Scientist: The target is a ribbon-helix-helix domain-containing protein from Pseudomonadota, with this sequence: MCKLFIDADPALWQSATHSLRIDGMVTSVRLENYFWQILEEIAQRDGMNTAQMITRLYHESIAAGHDLGNFTSFLRVCALRYQALQLSGDIPTSLEVPIGSLDGEHLVCRQVPSRAKQVH

The starting binder is a nanobody: EVQLVESGGGVVQPGGSLRLSCAASGFDFDLYSMYWYRQAAGIERELIASIGAFGATRYVDSVKGRFTISRDNSENTMYLQMNSLRAEDTGLYYCAASDDSDTNPDEPPKLYWGQGTLVTVSS

The predicted pose of the binder on its target:
């Protein structure tokens, strides 16, 4: 069997809860440490801490009309999507390139083909 | 009160190694991102490495592969292992910290600073 998965540091899948103050309300986010590390890397690329980035994503989700009952799942998807976009070459792997400096409309269109997307 | 005390600076020959330490007190170390800055003569401080509360690390290109940032939360201490030192690495090295629990998205994180430790790389 593959030791690549079994011998990984168990701390990676231990969960951590962080309480965030968003618009005067305390919101708790519980994620596995591996996802926290990825979100932290994303935030640092744009000169933010993780709490600041999550707060912005929360507000952008409200503005986009997203169901906030799935916000933790949304954050996991963001972390995985970030790594997938690095693998495809759509996000440079250099951490010196801010995410905010990229052409998000162009990159999003490549990953979500709106005219061919069929959700069934 | 937040306190950051750097140590481990000194004089070394090119190609040598040093390990810097930053002892932290006065805050919950586990919740803070930690940073190393370097200031050469006549130049503004530059960020050279960071380690987040969750362990995400970042390096500027000039130190990648030579420097390793780490933290020991049980000792409230951050380290910078510097290998293959060059003359251009000479400077004053500052420890800095920012509170990762700050959720204000419209303000840059507040940084707390140490006093600095001098590293001199000369033959």
């Amino acid at each position: 069997m593959c030791k690549l998965f079994i011998d990984a540091d168990p701390a990676l899948w231990q969960s951590a809860t962080h309480s965030l103050r968003i618009d005067g309300m305390v919101t708790s986010v519980r994620l596995e440490n591996y996802f926290w590390q990825i979100l932290e890397e994303i935030a640092q690329r744009d000169g933010m801490n993780t709490a600041q980035m999550i707060t912005r994503l929360y507000h952008e989700s409200i503005a986009a009309g997203h169901d906030l009952g799935n916000f933790t799942s949304f954050l996991r998807v963001c972390a995985l999507r970030y790594q997938a976009l690095q693998l495809s070459g759509d996000i440079p792997t250099s951490l010196e390139v801010p995410i905010g400096s990229l052409d998000g409309e162009h990159l999003v269109c490549r990953q979500v083909p709106s005219r061919a997307k069929q959700v069934h | 009160e937040v306190q950051l005390v750097e140590s481990g600076g000194g004089v070394v020959q090119p190609g040598g190694s040093l390990r810097l330490s930053c002892a932290a007190s006065g805050f919950d170390f586990d919740l803070y991102s930690m940073y190393w800055y370097r200031q050469a003569a006549g130049i503004e401080r530059e960020l050279i490495a960071s380690i987040g509360a969750f362990g995400a690390t970042r390096y500027v290109d000039s130190v990648k592969g030579r420097f390793t940032i780490s933290r020991d939360n049980s000792e409230n201490t951050m380290y910078l292992q510097m290998n293959s030192l060059r003359a251009e690495d000479t400077g004053l090295y500052y420890c800095a910290a920012s509170d990762d629990s700050d959720t204000n998205p419209d303000e840059p994180p507040k940084l707390y600073w140490g006093q600095g430790t001098l590293v001199t790389v000369s033959s």

Where do they meet?

Colleague: The binder's CDR2 loop lies against a target helix, with its backbone hydrogen bonding to target E40 and its F54 resting on target H18, W36, Q37 and E40. CDR3 reaches target N49, the helix carrying Q52, T55 and R56, and strand residues L20 and R21. Numbering is sequential along each chain, without an antibody scheme. The complexes are modeled and the binding outcomes predicted from them, so nothing here is measured. Each variant is compared with the template, the best design so far.

Scientist: Does D102→N, in the binder's CDR3, hurt or help binding?

Colleague: Neither, by prediction. Both residues bond to target N49 through their backbone, and their similar shape suggests the charge is dispensable. Binder F54 gains contact with target T50, while binder D99 and P105 lose their holds on target N49 and R56, respectively. The template keeps aspartate.

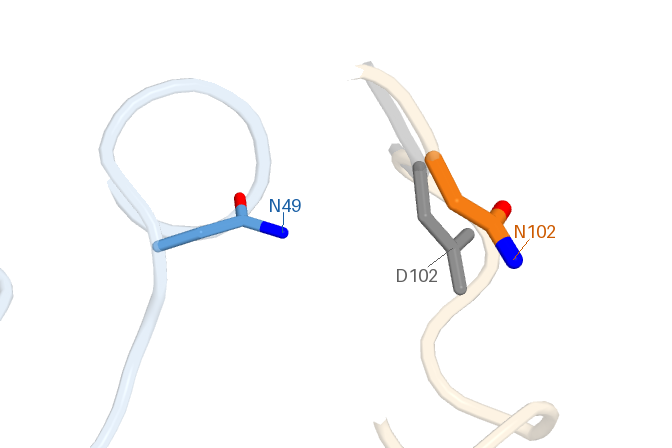
Binder D102→N beside target N49, with the old side chain gray, the new one orange and the target blue. Each close-up shows one of several predicted models, with close polar atoms joined by dashes; only those that persist from model to model count as bonds in the text.

Scientist: Does the I51→V variant, in CDR2, bind more tightly than the template?

Colleague: No, it is predicted to bind about as tightly. Isoleucine only grazes target Q44, and the shorter valine has no lasting contact, so there seems little to lose. Binder P105 also slips off target R56. Isoleucine stays.

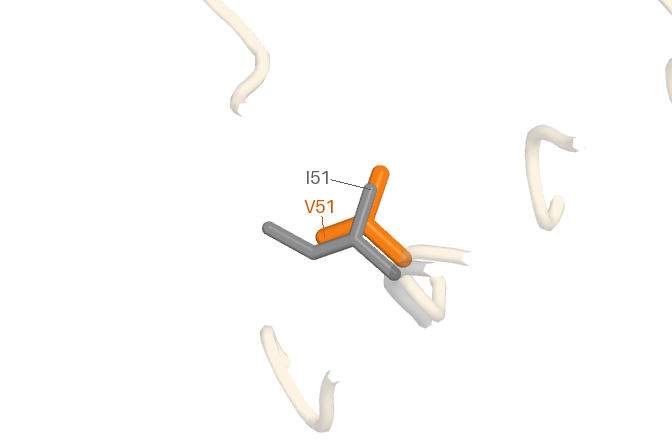
Binder I51→V, with no target residue close enough to draw.

Scientist: With T103→L in CDR3, would you call the result a stronger or weaker binder?

Colleague: Weaker, in the model. Threonine lies against target L20 and R21 and hydrogen bonds to the R21 backbone. The leucine variant cannot be placed reliably. Added bulk and the missing hydroxyl may both matter beside this strand, and threonine remains.

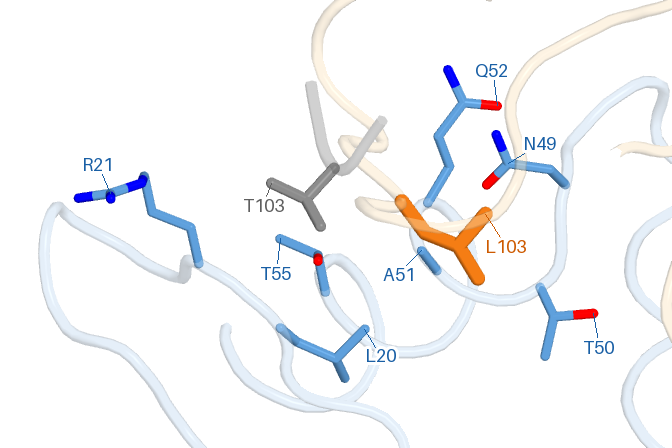
Binder T103→L laid onto the template's pose, near target L20, R21, A51 and Q52.

Scientist: Weaker or stronger: the binder with Y59→K in CDR2?

Colleague: Neither, as computed. Tyrosine just brushes target E96. Lysine could in principle pair with that glutamate, but it forms no persistent target contact. The template is unchanged.

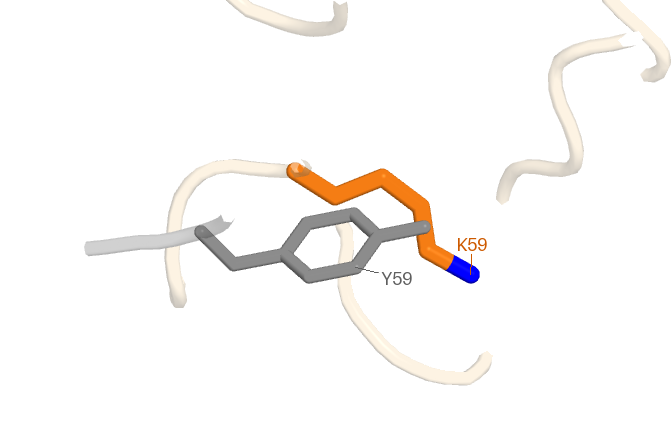
Binder Y59→K, with no target residue within drawing range.

Scientist: How's binding affected by P108→E in CDR3?

Colleague: Negatively, the prediction says. Proline hardly meets target Q52, yet glutamate leaves the binder's placement uncertain. Direct contacts don't explain that; perhaps proline's ring helps hold the loop in shape. Proline is retained.

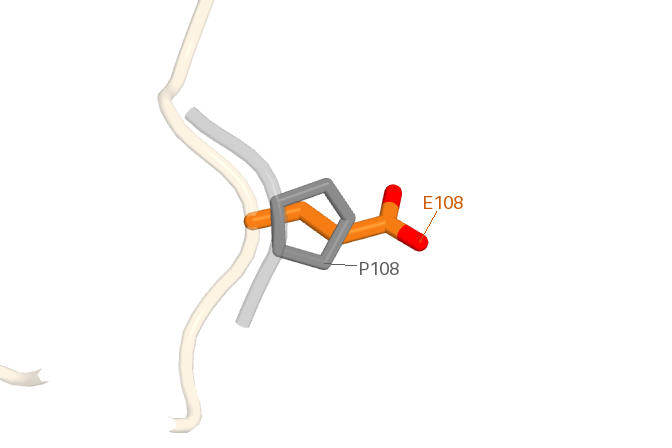
Binder P108→E, with no target residue near enough to show.

Scientist: Say whether S33→I, in CDR1, hurts or helps.

Colleague: It helps predicted binding. Serine only skims target Q44, whereas isoleucine settles against target N49. Binder S50 gains a hydrogen bond to target Q44, and binder D100 bonds to the side chain and backbone of target T50, though binder P105 stops packing against target R56. The larger, branched side chain may fill a gap and steady its neighbors. This variant becomes the template.

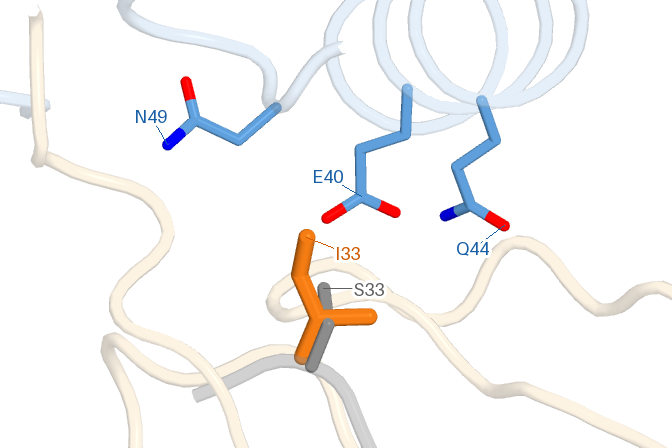
Binder S33→I with target E40, Q44 and N49.

Scientist: Does D102→L in CDR3 make it bind more tightly?

Colleague: No, far less tightly, by prediction. Aspartate has its backbone bond to target N49, while the leucine variant finds no convincing fit. Since asparagine is tolerated in the starting design, this position probably needs a small polar side chain, perhaps to shape the loop. Aspartate stays.

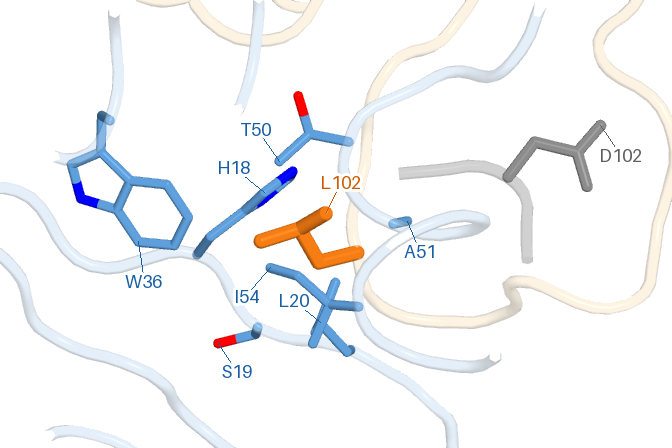
Binder D102→L laid onto the template's pose, near target H18, L20, W36, T50 and A51.

Scientist: Would you call the binder stronger or weaker with A56→F in CDR2?

Colleague: Stronger, as modeled. Alanine touches target Q37 and E40. Phenylalanine keeps the backbone bond to E40 and spreads across target E40, E41, Q44 and L95. Glutamate and glutamine have nonpolar stems, which likely give the ring a surface to lie on. Binder S50 loses its bond to target Q44, but binder D61 also no longer sits near the like charge of target E96. The substitution is carried forward.

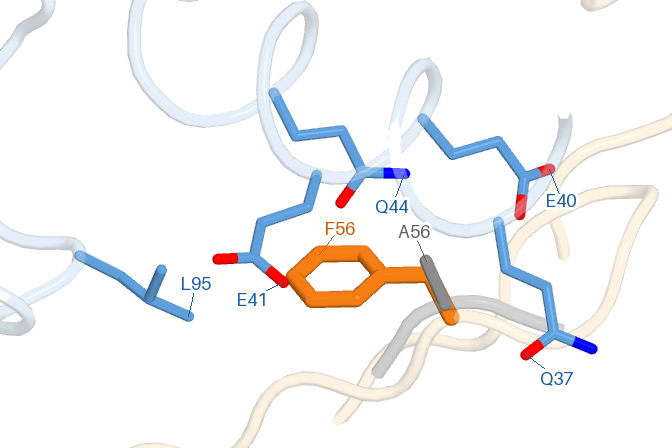
Binder A56→F with target Q37, E40, E41, Q44 and L95.

Scientist: Weaker or stronger with T103→M in CDR3?

Colleague: Much weaker, in the prediction. In this template threonine rests on target A51; with methionine, no dependable arrangement emerges. Taken with leucine, that suggests longer hydrophobic side chains suit this spot poorly. Threonine is kept.

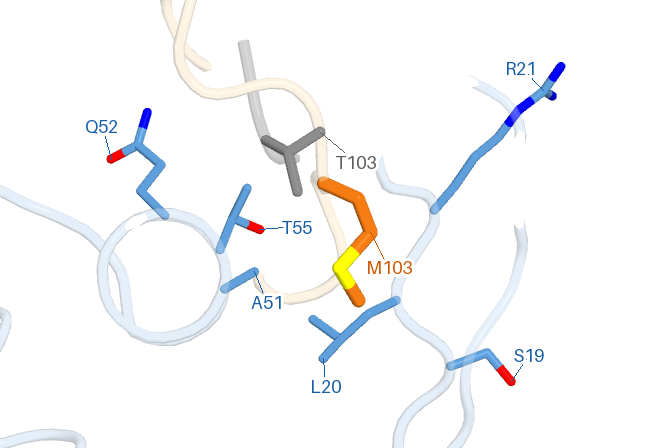
Binder T103→M with target S19, L20, R21, A51, Q52 and T55.

Scientist: How does G52→R in CDR2 affect binding?

Colleague: Very negatively, as computed. Glycine lightly touches target E40 and Q44, and the arginine variant has no well-defined position on the target. Although arginine complements glutamate in charge, there is probably no room for it beside the stretch of binder backbone that bonds to E40. Glycine remains.

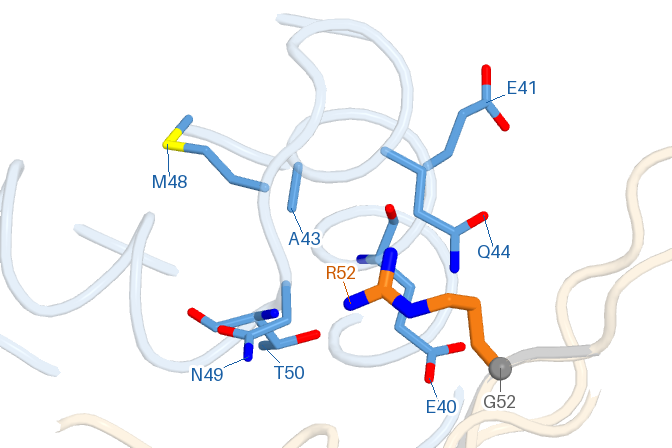
Binder G52→R laid onto the template's pose, near target E40, Q44, M48 and N49.

Scientist: Does R58→Y in CDR2 hurt or help?

Colleague: It hurts predicted binding. Arginine bonds to the backbones of target Q44 and L95, leans on L95 and forms a salt bridge with target E96. Tyrosine still leans on L95 and hydrogen bonds to E96, but gives up the charge pairing and the backbone bonds, which likely explains the loss. The template keeps arginine.

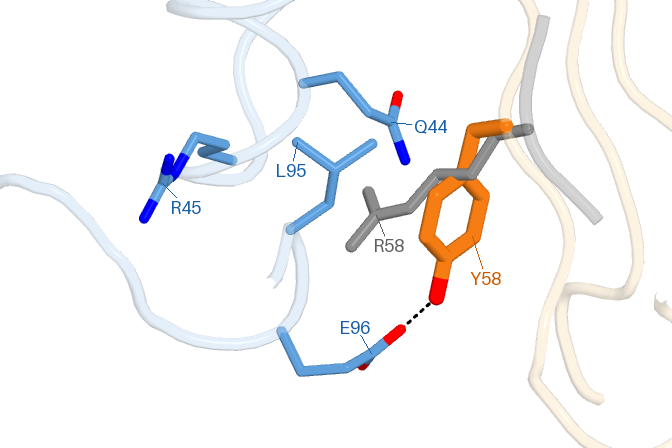
Binder R58→Y with target Q44, R45, L95 and E96.

Scientist: Does the D100→Q variant, in CDR3, bind more tightly than the template?

Colleague: No, it is expected to bind less tightly. Aspartate sits near the like charge of target E40, but its side chain and backbone support a network of hydrogen bonds with target H18, T50 and A51. Glutamine merely rests against target N49. Binder I33 and S50 pick up target Q44, and binder T103 trades target A51 for T55. Apparently neither those gains nor the relief of repulsion repays the lost network, so aspartate stays.

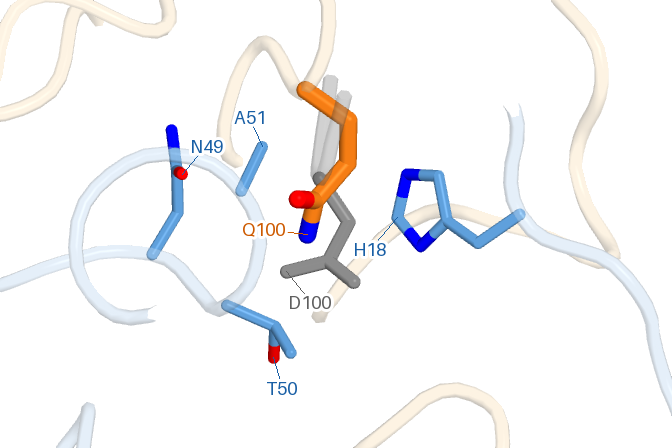
Binder D100→Q with target H18, N49, T50 and A51.

Scientist: If D99→I were made in CDR3, would the binder be stronger or weaker?

Colleague: Far weaker, by prediction. Aspartate bonds to target N49 through its backbone, and the isoleucine variant cannot be positioned with confidence. A backbone contact alone doesn't explain this, though a branched hydrophobic residue might distort the loop. The template stands.

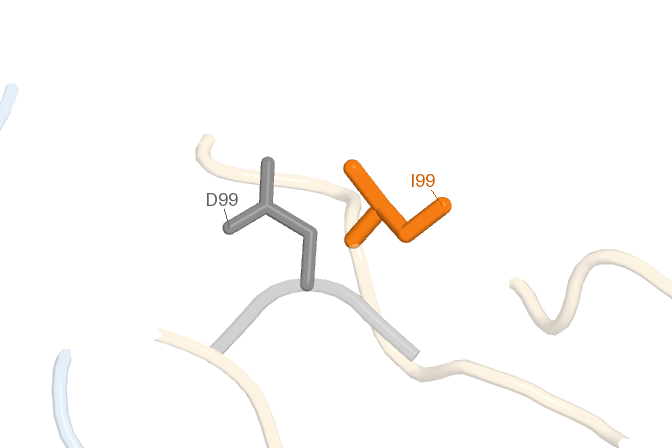
Binder D99→I, with no target residue close enough to appear.

Scientist: Weaker or stronger: the binder with P105→I in CDR3?

Colleague: Stronger, in the model. Proline has no stable target contact in this template. Isoleucine lies along target Q52, T55 and R56, and its backbone bonds to R56, so it plausibly covers the nonpolar parts of that helix face better. Binder S50 regains its bond to target Q44 and binder F56 reaches target Q37, while binder T103 leaves target A51. This is the new template.

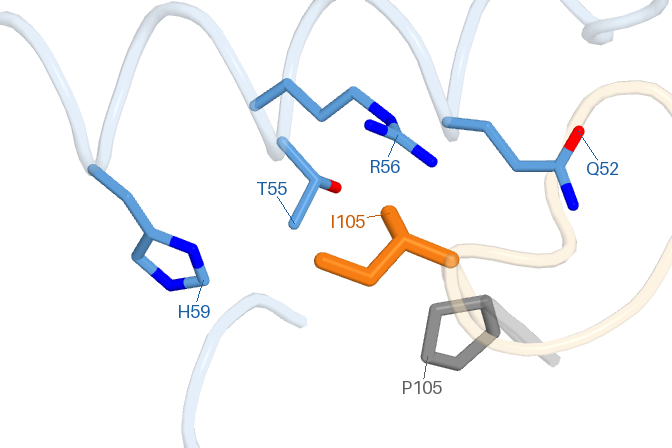
Binder P105→I with target Q52, T55, R56 and H59.

Scientist: How's binding affected by F56→L in CDR2?

Colleague: Very negatively, according to the prediction. Leucine keeps the backbone bond to target E40 and contact with E40 and E41, but misses target Q37 and Q44, which the ring covers. Bonds from binder S50 to target Q44 and from binder D100's side chain to target H18 also go. Breadth seems to matter beyond hydrophobicity alone, which fits alanine too. Phenylalanine remains.

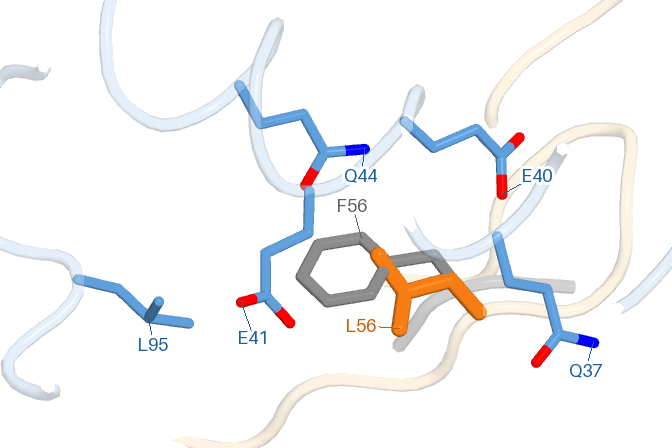
Binder F56→L with target Q37, E40, E41, Q44 and L95.

Scientist: Say whether D102→R in CDR3 hurts or helps.

Colleague: It hurts a great deal, as computed. The backbone bond to target N49 survives, and binder T103 gains target A51. However, binder I33 comes off target N49, binder S50 loses target Q44, and binder D100 loses its side-chain bond to target H18. A long, positive side chain may unsettle the surrounding interface. Aspartate is retained.

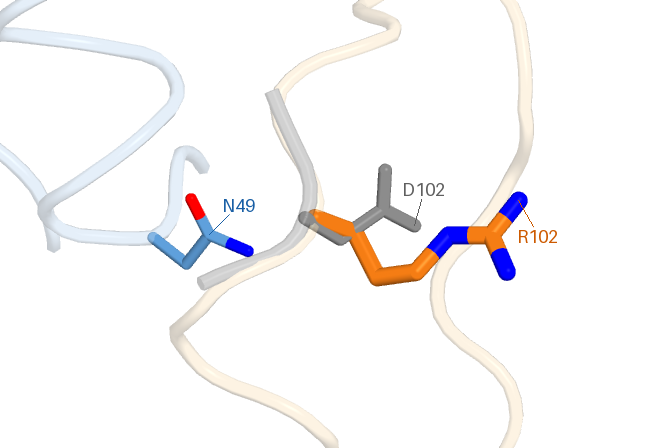
Binder D102→R beside target N49.

Scientist: Which design comes out best overall?

Colleague: The one carrying S33→I, A56→F and P105→I. It is predicted to bind far better than the start, with moderate confidence in its modeled interface. Its sequence is: EVQLVESGGGVVQPGGSLRLSCAASGFDFDLYIMYWYRQAAGIERELIASIGAFGFTRYVDSVKGRFTISRDNSENTMYLQMNSLRAEDTGLYYCAASDDSDTNIDEPPKLYWGQGTLVTVSS

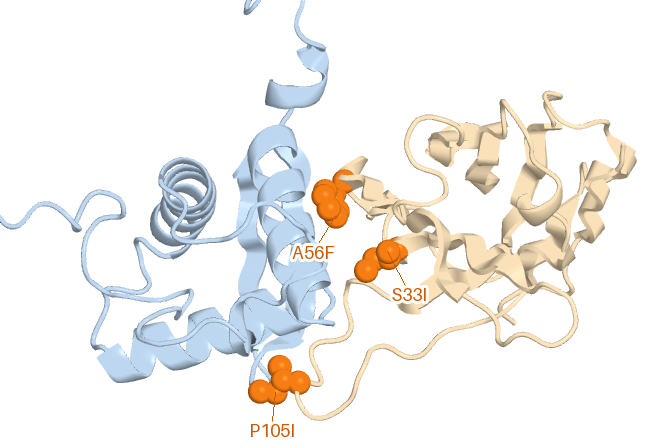
The whole final complex, with the target pale blue, the binder pale orange and the side chains from S33→I, A56→F and P105→I as orange spheres.

Scientist: So what does this target want from a binder?

Colleague: The predictions favor hydrophobic packing added around an intact polar network. On the binder, that means isoleucine at 33 against target N49, a broad aromatic ring at 56 across target Q37, E40, E41 and Q44, and isoleucine at 105 along target Q52, T55 and R56. Binder F54 and the CDR2 backbone bonds to target E40 are central in the model, though no variant alters F54.

They also favor keeping binder R58 for target L95 and E96, and binder D100 for target H18, T50 and A51. Elsewhere on the binder, they prefer glycine at 52, a small polar residue such as aspartate or asparagine at 102, and threonine at 103. They argue against adding bulk at those positions, against isoleucine at 99 or glutamate at 108, where loop shape may be at stake, and against improving a charge match at the cost of space or hydrogen bonds.